The target is an RNA-binding protein from a Flavobacteriaceae bacterium, and the stretch used here may be a single domain of it.

Target sequence: MSKRKFDIQKLSEVITEFSNQKQINPGLYNVRISEIWKNTMGKNILAYTEKVSLKKDKLYVKIKSSALKEELRFGESKITKLLNENIGSNSIKQIVFY

The site is almost entirely helical, mixing hydrophobic side chains with charged and polar ones. The binder is a nanobody, numbered sequentially along its chain rather than by an antibody convention.

Starting nanobody: QVQLQESGGGLVQAGGSLRLSCAASGRTSEIKASGWFRQAPGKEREFVAAVVTITDRTYYADSVKGRFTISRDNAKNTVFLQMNSLKPEDTAVYYCAGGEDVLRTRKESSYDYWGKGTQVTVSS

Modelled complex:
Amino acid sequence: MSKRKFDIQKLSEVITEFSNQKQINPGLYNVRISEIWKNTMGKNILAYTEKVSLKKDKLYVKIKSSALKEELRFGESKITKLLNENIGSNSIKQIVFY
Amino acid sequence: QVQLQESGGGLVQAGGSLRLSCAASGRTSEIKASGWFRQAPGKEREFVAAVVTITDRTYYADSVKGRFTISRDNAKNTVFLQMNSLKPEDTAVYYCAGGEDVLRTRKESSYDYWGKGTQVTVSS
């Protein structure tokens, strides 16, 4: 299994498991990050979200609406904080909207 | 389910100030934008102010810009409307609203949850 890097949320048991899975199974970690995005941002933002991928400490999010991209970029640091709270650790340092 | 409760309305003299509060309870994570609307007697309900909760970006109707300030207490799921330099034309029932749509924050149809309203009366 790969020793690649992945992170975890407020549920302390899941936090530990999530961090370990980040290093072992990157594909599963990306599915988990996509679920955290969905649950944090809600259905309306999810409808414009084409792809969510965490690579190292940067979250790449493809948004198919220019207006939504501008809104989300305005609040990047707050969104980063919210996502990390739901992950349970400070895995995300930056979000890149493209 | 989300419930919204306004408070802080009342009677105030022109030039005075009021601070409205809107407390949210229930599944408050569904609220991605919060707004204030008002309805004067015989008029359609109109947009006053909004804040996108996940970005903290704010929006104001032209008629209140510079006089009213919308803000949030992140810890308490409470939204405020600070109303300064009040005019008799601001007399209305003020409604708190919450919803998931972050793009059309001025539109009533973007809000899924509504408070019962609080009366603000500005005397000359």

All structures here are computer models, and every effect on binding is predicted from them, not measured.

At the outset, the nanobody's CDR2 lies against target Glu71, Phe74, Gly75, Lys78 and Leu82. CDR3 meets target Lys43, Ile45, Ala67 and Leu68, while CDR1 reaches Thr40 and Met41. Each variant is compared with the incumbent, the best design so far, and substitutions always refer to the nanobody.

What happens with Thr55Phe in CDR2 and Leu103Val in CDR3? The pair is strongly disfavored by the calculation. Thr55 hydrogen-bonds to target Glu71 and rests against Gly75, while Leu103 covers target Ala67 and Leu68. The variant cannot be placed reliably. Phenylalanine trades a hydroxyl for bulk and valine shortens a hydrophobic reach, so either could be responsible.

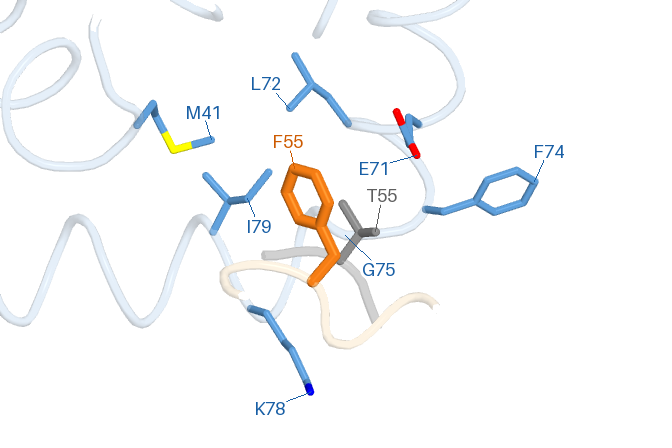
Thr55Phe near target Glu71, Phe74 and Gly75, with the old side chain gray, the new one orange and target residues blue. Throughout, dashed lines are the polar contacts of just the one model drawn; the text counts only contacts that most of the models share.

How does Leu103Tyr fare alone? The calculation disfavors it. Leucine's contacts with target Ala67 and Leu68 give way to an uncertain binding position. This small nonpolar patch may suit a branched aliphatic chain better than a long, rigid ring with a polar tip.

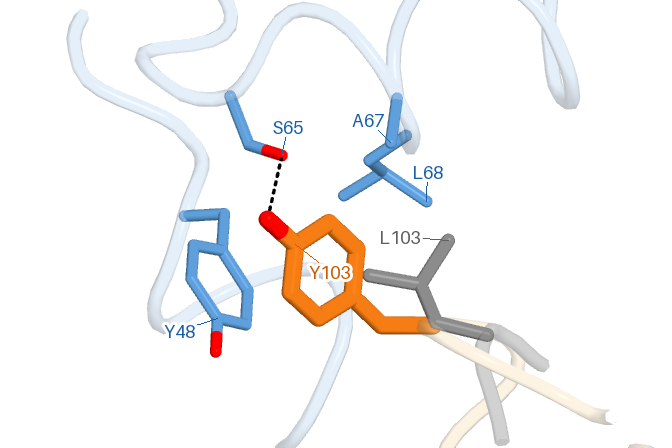
Leu103Tyr beside target Tyr48, Ala67 and Leu68.

What about Ile54Val, one carbon fewer in CDR2? The calculation is essentially indifferent, and the incumbent stays. Isoleucine touches target Leu82; valine keeps that contact and also meets Met41. Both are branched and hydrophobic, which probably explains why either serves.

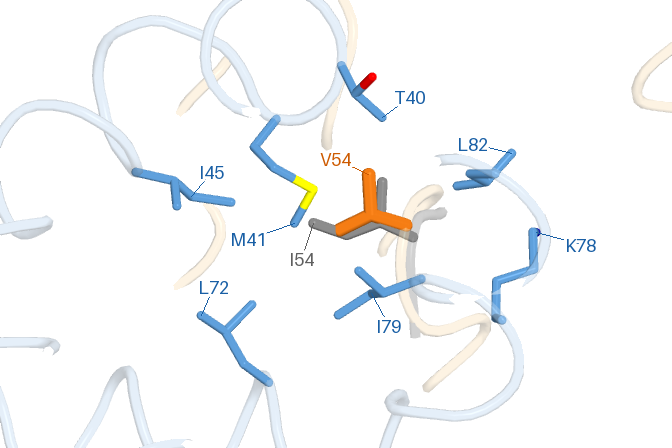
Ile54Val among target Met41, Ile79 and Leu82.

Now consider Arg57Tyr in CDR2 with Asp101Gly and Leu103His in CDR3: what follows? This variant is heavily disfavored. In the incumbent, Arg57 forms a salt bridge with target Glu71 and lies against Phe74, Asp101 grazes Asn44, and Leu103 sits on its nonpolar patch. No dependable arrangement replaces these. Lost charge pairing, a looser loop and added polarity are all possible causes.

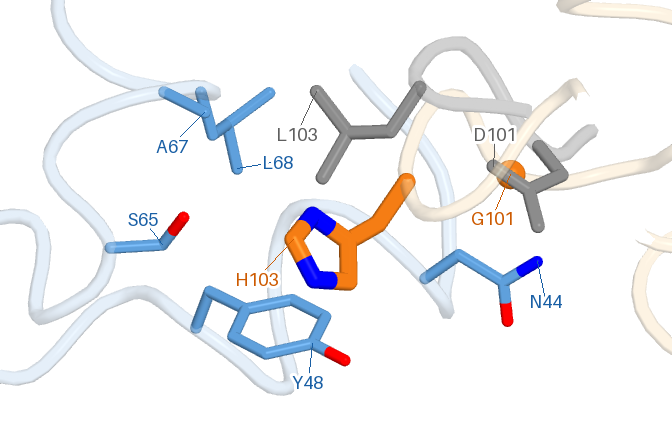
Leu103His and Asp101Gly near target Asn44, Ala67 and Leu68.

What does Val102Asn do in CDR3? It is sharply disfavored by the calculation. Valine rests against target Ile45, whereas the asparagine variant finds no settled position. The two side chains are similar in size, so the likely trouble is an amide facing a hydrocarbon that offers no hydrogen bond.

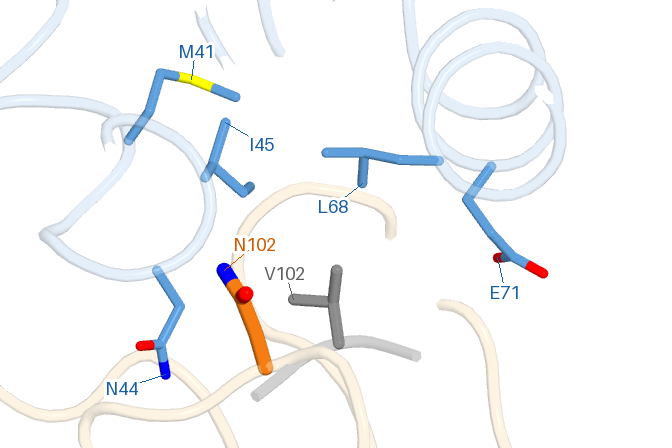
Val102Asn near target Asn44, Ile45 and Leu68.

And Ile54Glu? The calculation strongly disfavors it. Isoleucine's contact with target Leu82 is replaced by no trustworthy interface. Although target Lys78 is nearby, the cost of stripping water from a carboxylate among hydrophobic residues probably outweighs any attraction.

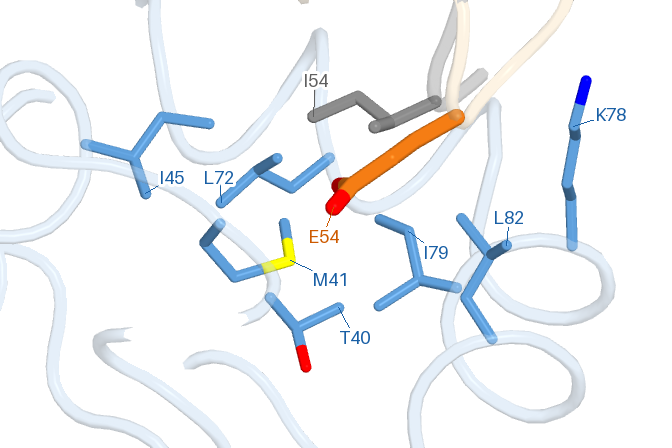
Ile54Glu, laid onto the earlier design's pose, near target Met41, Lys78 and Leu82.

Suppose CDR2 receives Thr55Leu and Tyr59Met: how does that compare? The combination is disfavored. Both original residues hydrogen-bond to target Glu71, and the variant's placement is uncertain. Neither new side chain can donate such a bond, which suggests that this carboxylate needs polar partners, though the two losses cannot be weighed separately.

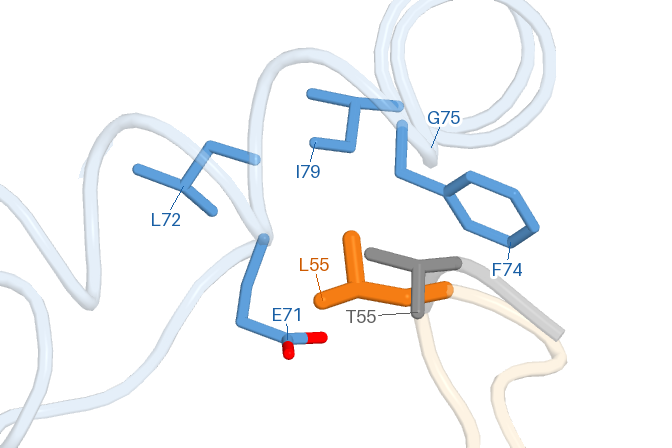
Thr55Leu beside target Glu71, Leu72 and Gly75.

What of a positive charge, Ile54Arg? It is strongly disfavored by the calculation. The contact with target Leu82 again has no reliable successor. Since valine is tolerated and both charges are penalized, position 54 appears to need hydrophobic character.

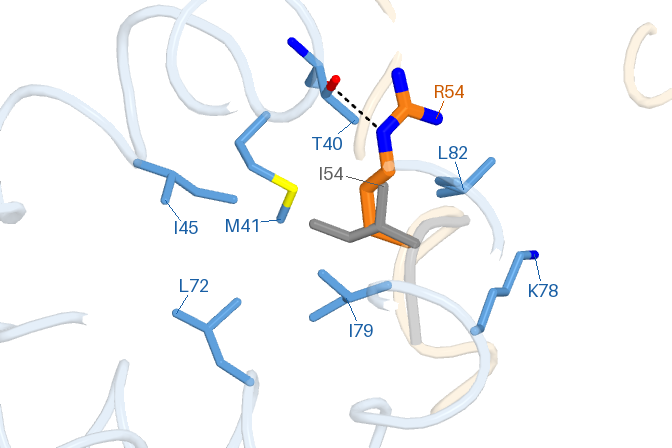
Ile54Arg among target Met41, Lys78 and Leu82.

How do Val102Ala and Leu103Tyr behave together? The calculation disfavors them by a wide margin. The original pair spans target Ile45, Ala67 and Leu68, and the new pair leaves the complex poorly defined. The setback exceeds that of Leu103Tyr alone, suggesting that alanine is too short to stand in for valine.

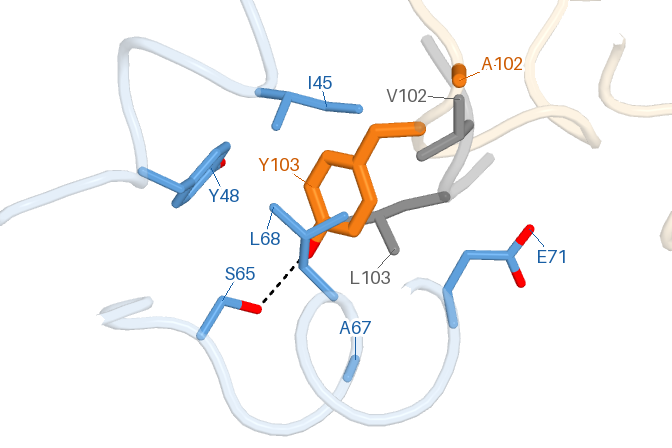
Leu103Tyr and Val102Ala near target Ile45, Ala67 and Leu68.

Where do Ile54Tyr, Glu100Asn and Val102Trp lead? To a variant that the calculation disfavors. The original residues touch target Leu82, Lys43 and Ile45, respectively, but their replacements cannot be located with confidence. Two large rings may crowd the interface, and CDR3 loses an acid beside a target lysine; no single cause is isolated.

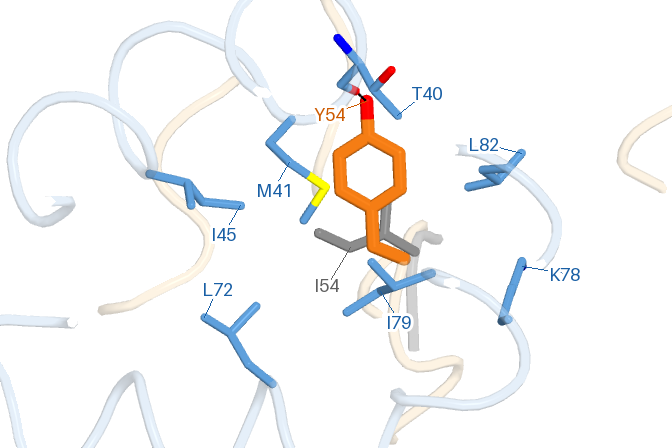
Ile54Tyr near target Met41, Ile79 and Leu82.

What comes of Lys32Ser in CDR1 and Thr53Val in CDR2? They are neither favored nor disfavored, so neither is kept. Lys32 hydrogen-bonds to the backbone of target Thr40 and touches Met41, while serine makes no lasting contact. Position 53 keeps its hydrogen bond to target Lys78, which comes from the nanobody's backbone. Elsewhere, Ile54 gains target Met41 and Glu100 leaves Lys43. The lysine's contacts seem dispensable, or else their loss is offset.

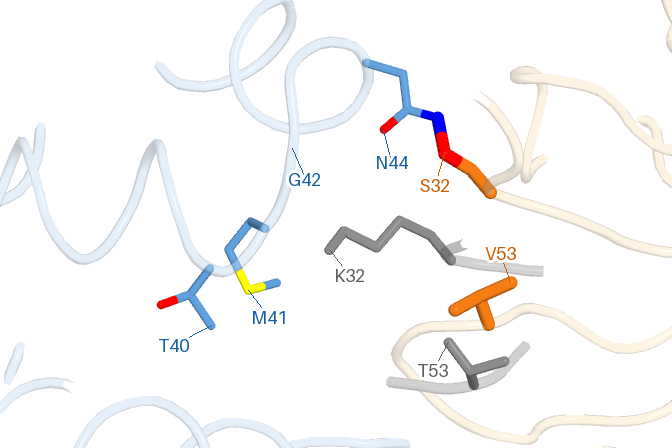
Lys32Ser and Thr53Val, with target Thr40, Met41 and Asn44.

What is the effect of Val52Asn in CDR2 with Asp101Gln? The calculation disfavors this pair. Val52 lies against target Glu71 and Asp101 only brushes Asn44; the variant yields no convincing complex. Valine may provide useful nonpolar cover for the glutamate's carbon chain, but the change at 101 could matter too.

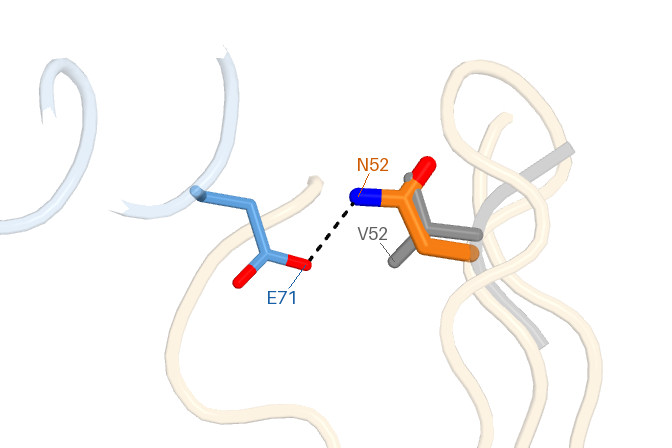
Val52Asn beside target Glu71.

How about Lys32Asp, Arg57His and Asp101Thr, one in each loop? The set is favored by the calculation, and all three pass into a new incumbent. Asp32 gives up lysine's contacts with target Thr40 and Met41 for a hydrogen bond to Asn44. His57 replaces the salt bridge to target Glu71 with a hydrogen bond, still lying against Glu71 and Phe74. Thr101 has no steady partner.

The neighbors adjust as well. Ile54 gains target Met41, Val102 reaches Glu71, and Glu100 leaves Lys43 to hydrogen-bond to Asn44 through its own backbone. Better engagement of Asn44 may help, as may an acid in place of a base near target Lys43, but the credit belongs to the set.

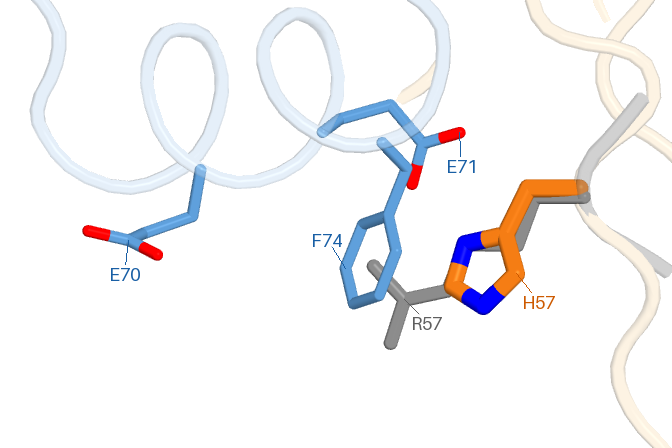
Arg57His beside target Glu70, Glu71 and Phe74.

From here, what do Asp32Arg, Thr53Ile and His57Arg bring? They are disfavored. Arg32 bonds to the backbone of target Met41 in place of aspartate's bond to Asn44, and Ile53 preserves the backbone bond to Lys78. Arg57 restores the salt bridge with target Glu71 and still touches Phe74, but lacks histidine's close fit against Glu71. Whichever substitution is responsible, regaining a salt bridge does not guarantee better predicted binding.

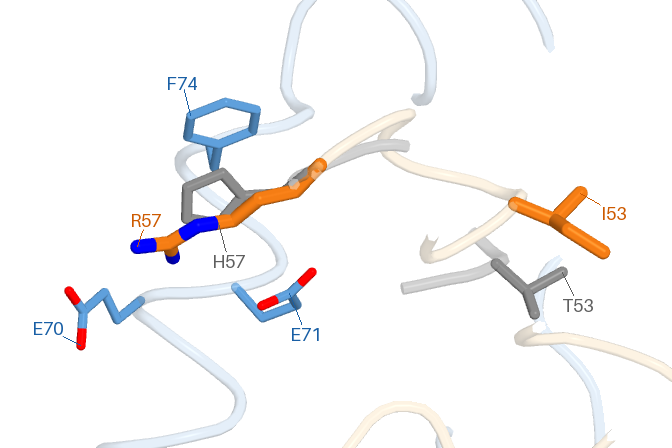
His57Arg and Thr53Ile, with target Glu70, Glu71 and Phe74.

And Thr53Val by itself? The calculation favors it, and it joins the incumbent. The backbone hydrogen bond to target Lys78 is the same before and after, so the contacts do not explain the gain. Swapping a hydroxyl for a methyl might help the loop hold its shape. Alongside Lys32Ser this substitution brought no net change, so context may matter.

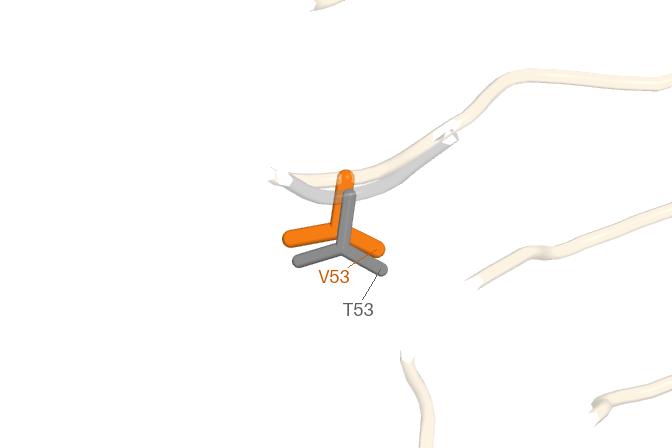
Thr53Val, with no target residue close enough to be drawn.

What happens when Ile54Phe accompanies Val102Ile? The pair is strongly disfavored by the calculation. Ile54 now nestles against target Met41 and Ile79, while Val102 lightly touches Ile45, Leu68 and Glu71. The variant has no well-defined position. Both replacements are hydrophobic but larger, so crowding at one or both sites is plausible.

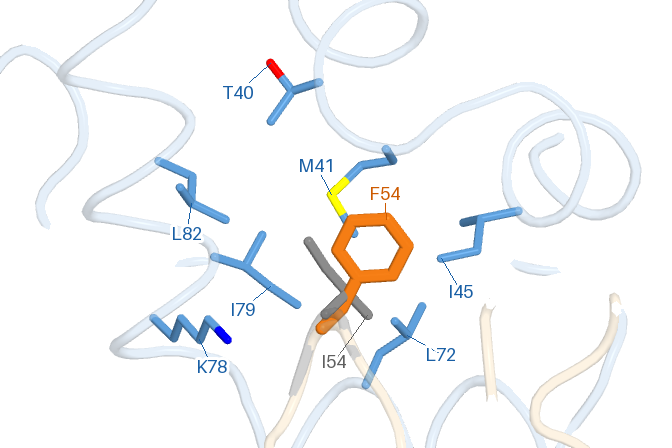
Ile54Phe among target Met41, Ile79 and Leu82.

How do Asp32Asn and Leu103Phe compare with the incumbent? They are heavily disfavored. Aspartate's hydrogen bond to target Asn44 fades to a glancing contact, while Phe103 retains Ala67 and Leu68 and adds Tyr48. Across the interface, Thr55 loses target Leu72, and His57 loses both its bond and its packing with Glu71. Either substitution may shift the nanobody, so a local gain in contact can accompany losses in another loop.

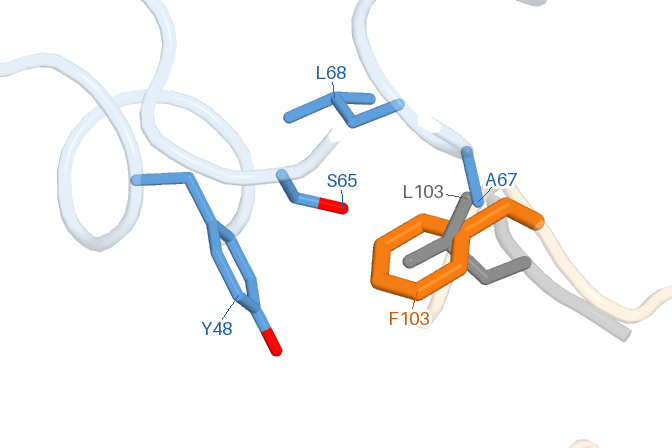
Leu103Phe beside target Tyr48, Ala67 and Leu68.

What about Thr105Val and Ser110Lys in CDR3? This variant is favored by the calculation, and both substitutions are kept. Neither position touches the target consistently, before or after, so direct contacts offer no explanation. An effect on loop shape is possible, and the individual contributions are unknown.

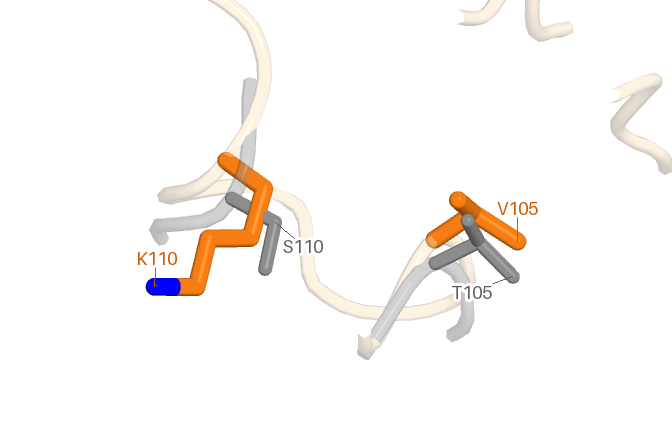
Thr105Val and Ser110Lys, with no target residue near enough to be drawn.

That variant is the best overall, carrying Lys32Asp, Thr53Val, Arg57His, Asp101Thr, Thr105Val and Ser110Lys. It is strongly favored over the starting design, although its modelled interface is only moderately certain.

Final nanobody: QVQLQESGGGLVQAGGSLRLSCAASGRTSEIDASGWFRQAPGKEREFVAAVVVITDHTYYADSVKGRFTISRDNAKNTVFLQMNSLKPEDTAVYYCAGGETVLRVRKESKYDYWGKGTQVTVSS

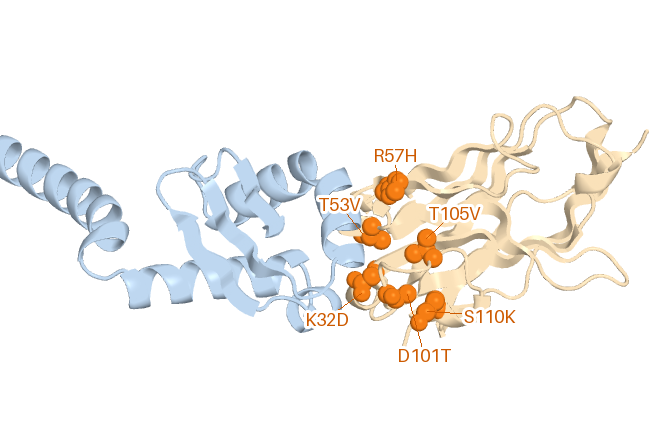
The whole final complex, with the target pale blue, the nanobody pale orange and side chains that differ from the start as orange spheres.

So what does this target want? The predictions favor a CDR2 gathered around target Glu71, with hydrogen bonds from Thr55, His57 and Tyr59 and nonpolar cover from Val52. Target Lys78 takes a salt bridge from Asp56, which was never varied, and a backbone bond from position 53, where valine is preferred. On the other flank, the favored design engages target Asn44 through Asp32 and the backbone of Glu100, and pairs Glu30 with target Lys43.

The hydrophobic patches are predicted to suit modest, branched side chains: isoleucine or valine at 54 near target Met41, Ile79 and Leu82, valine at 102 near Ile45, and leucine at 103 on Ala67 and Leu68. The clearest things to avoid are a charge at 54, an amide at 102 and tyrosine at 103. On evidence from combined substitutions, the predictions also argue against other large rings at these positions and against removing the hydrogen-bond donors around target Glu71.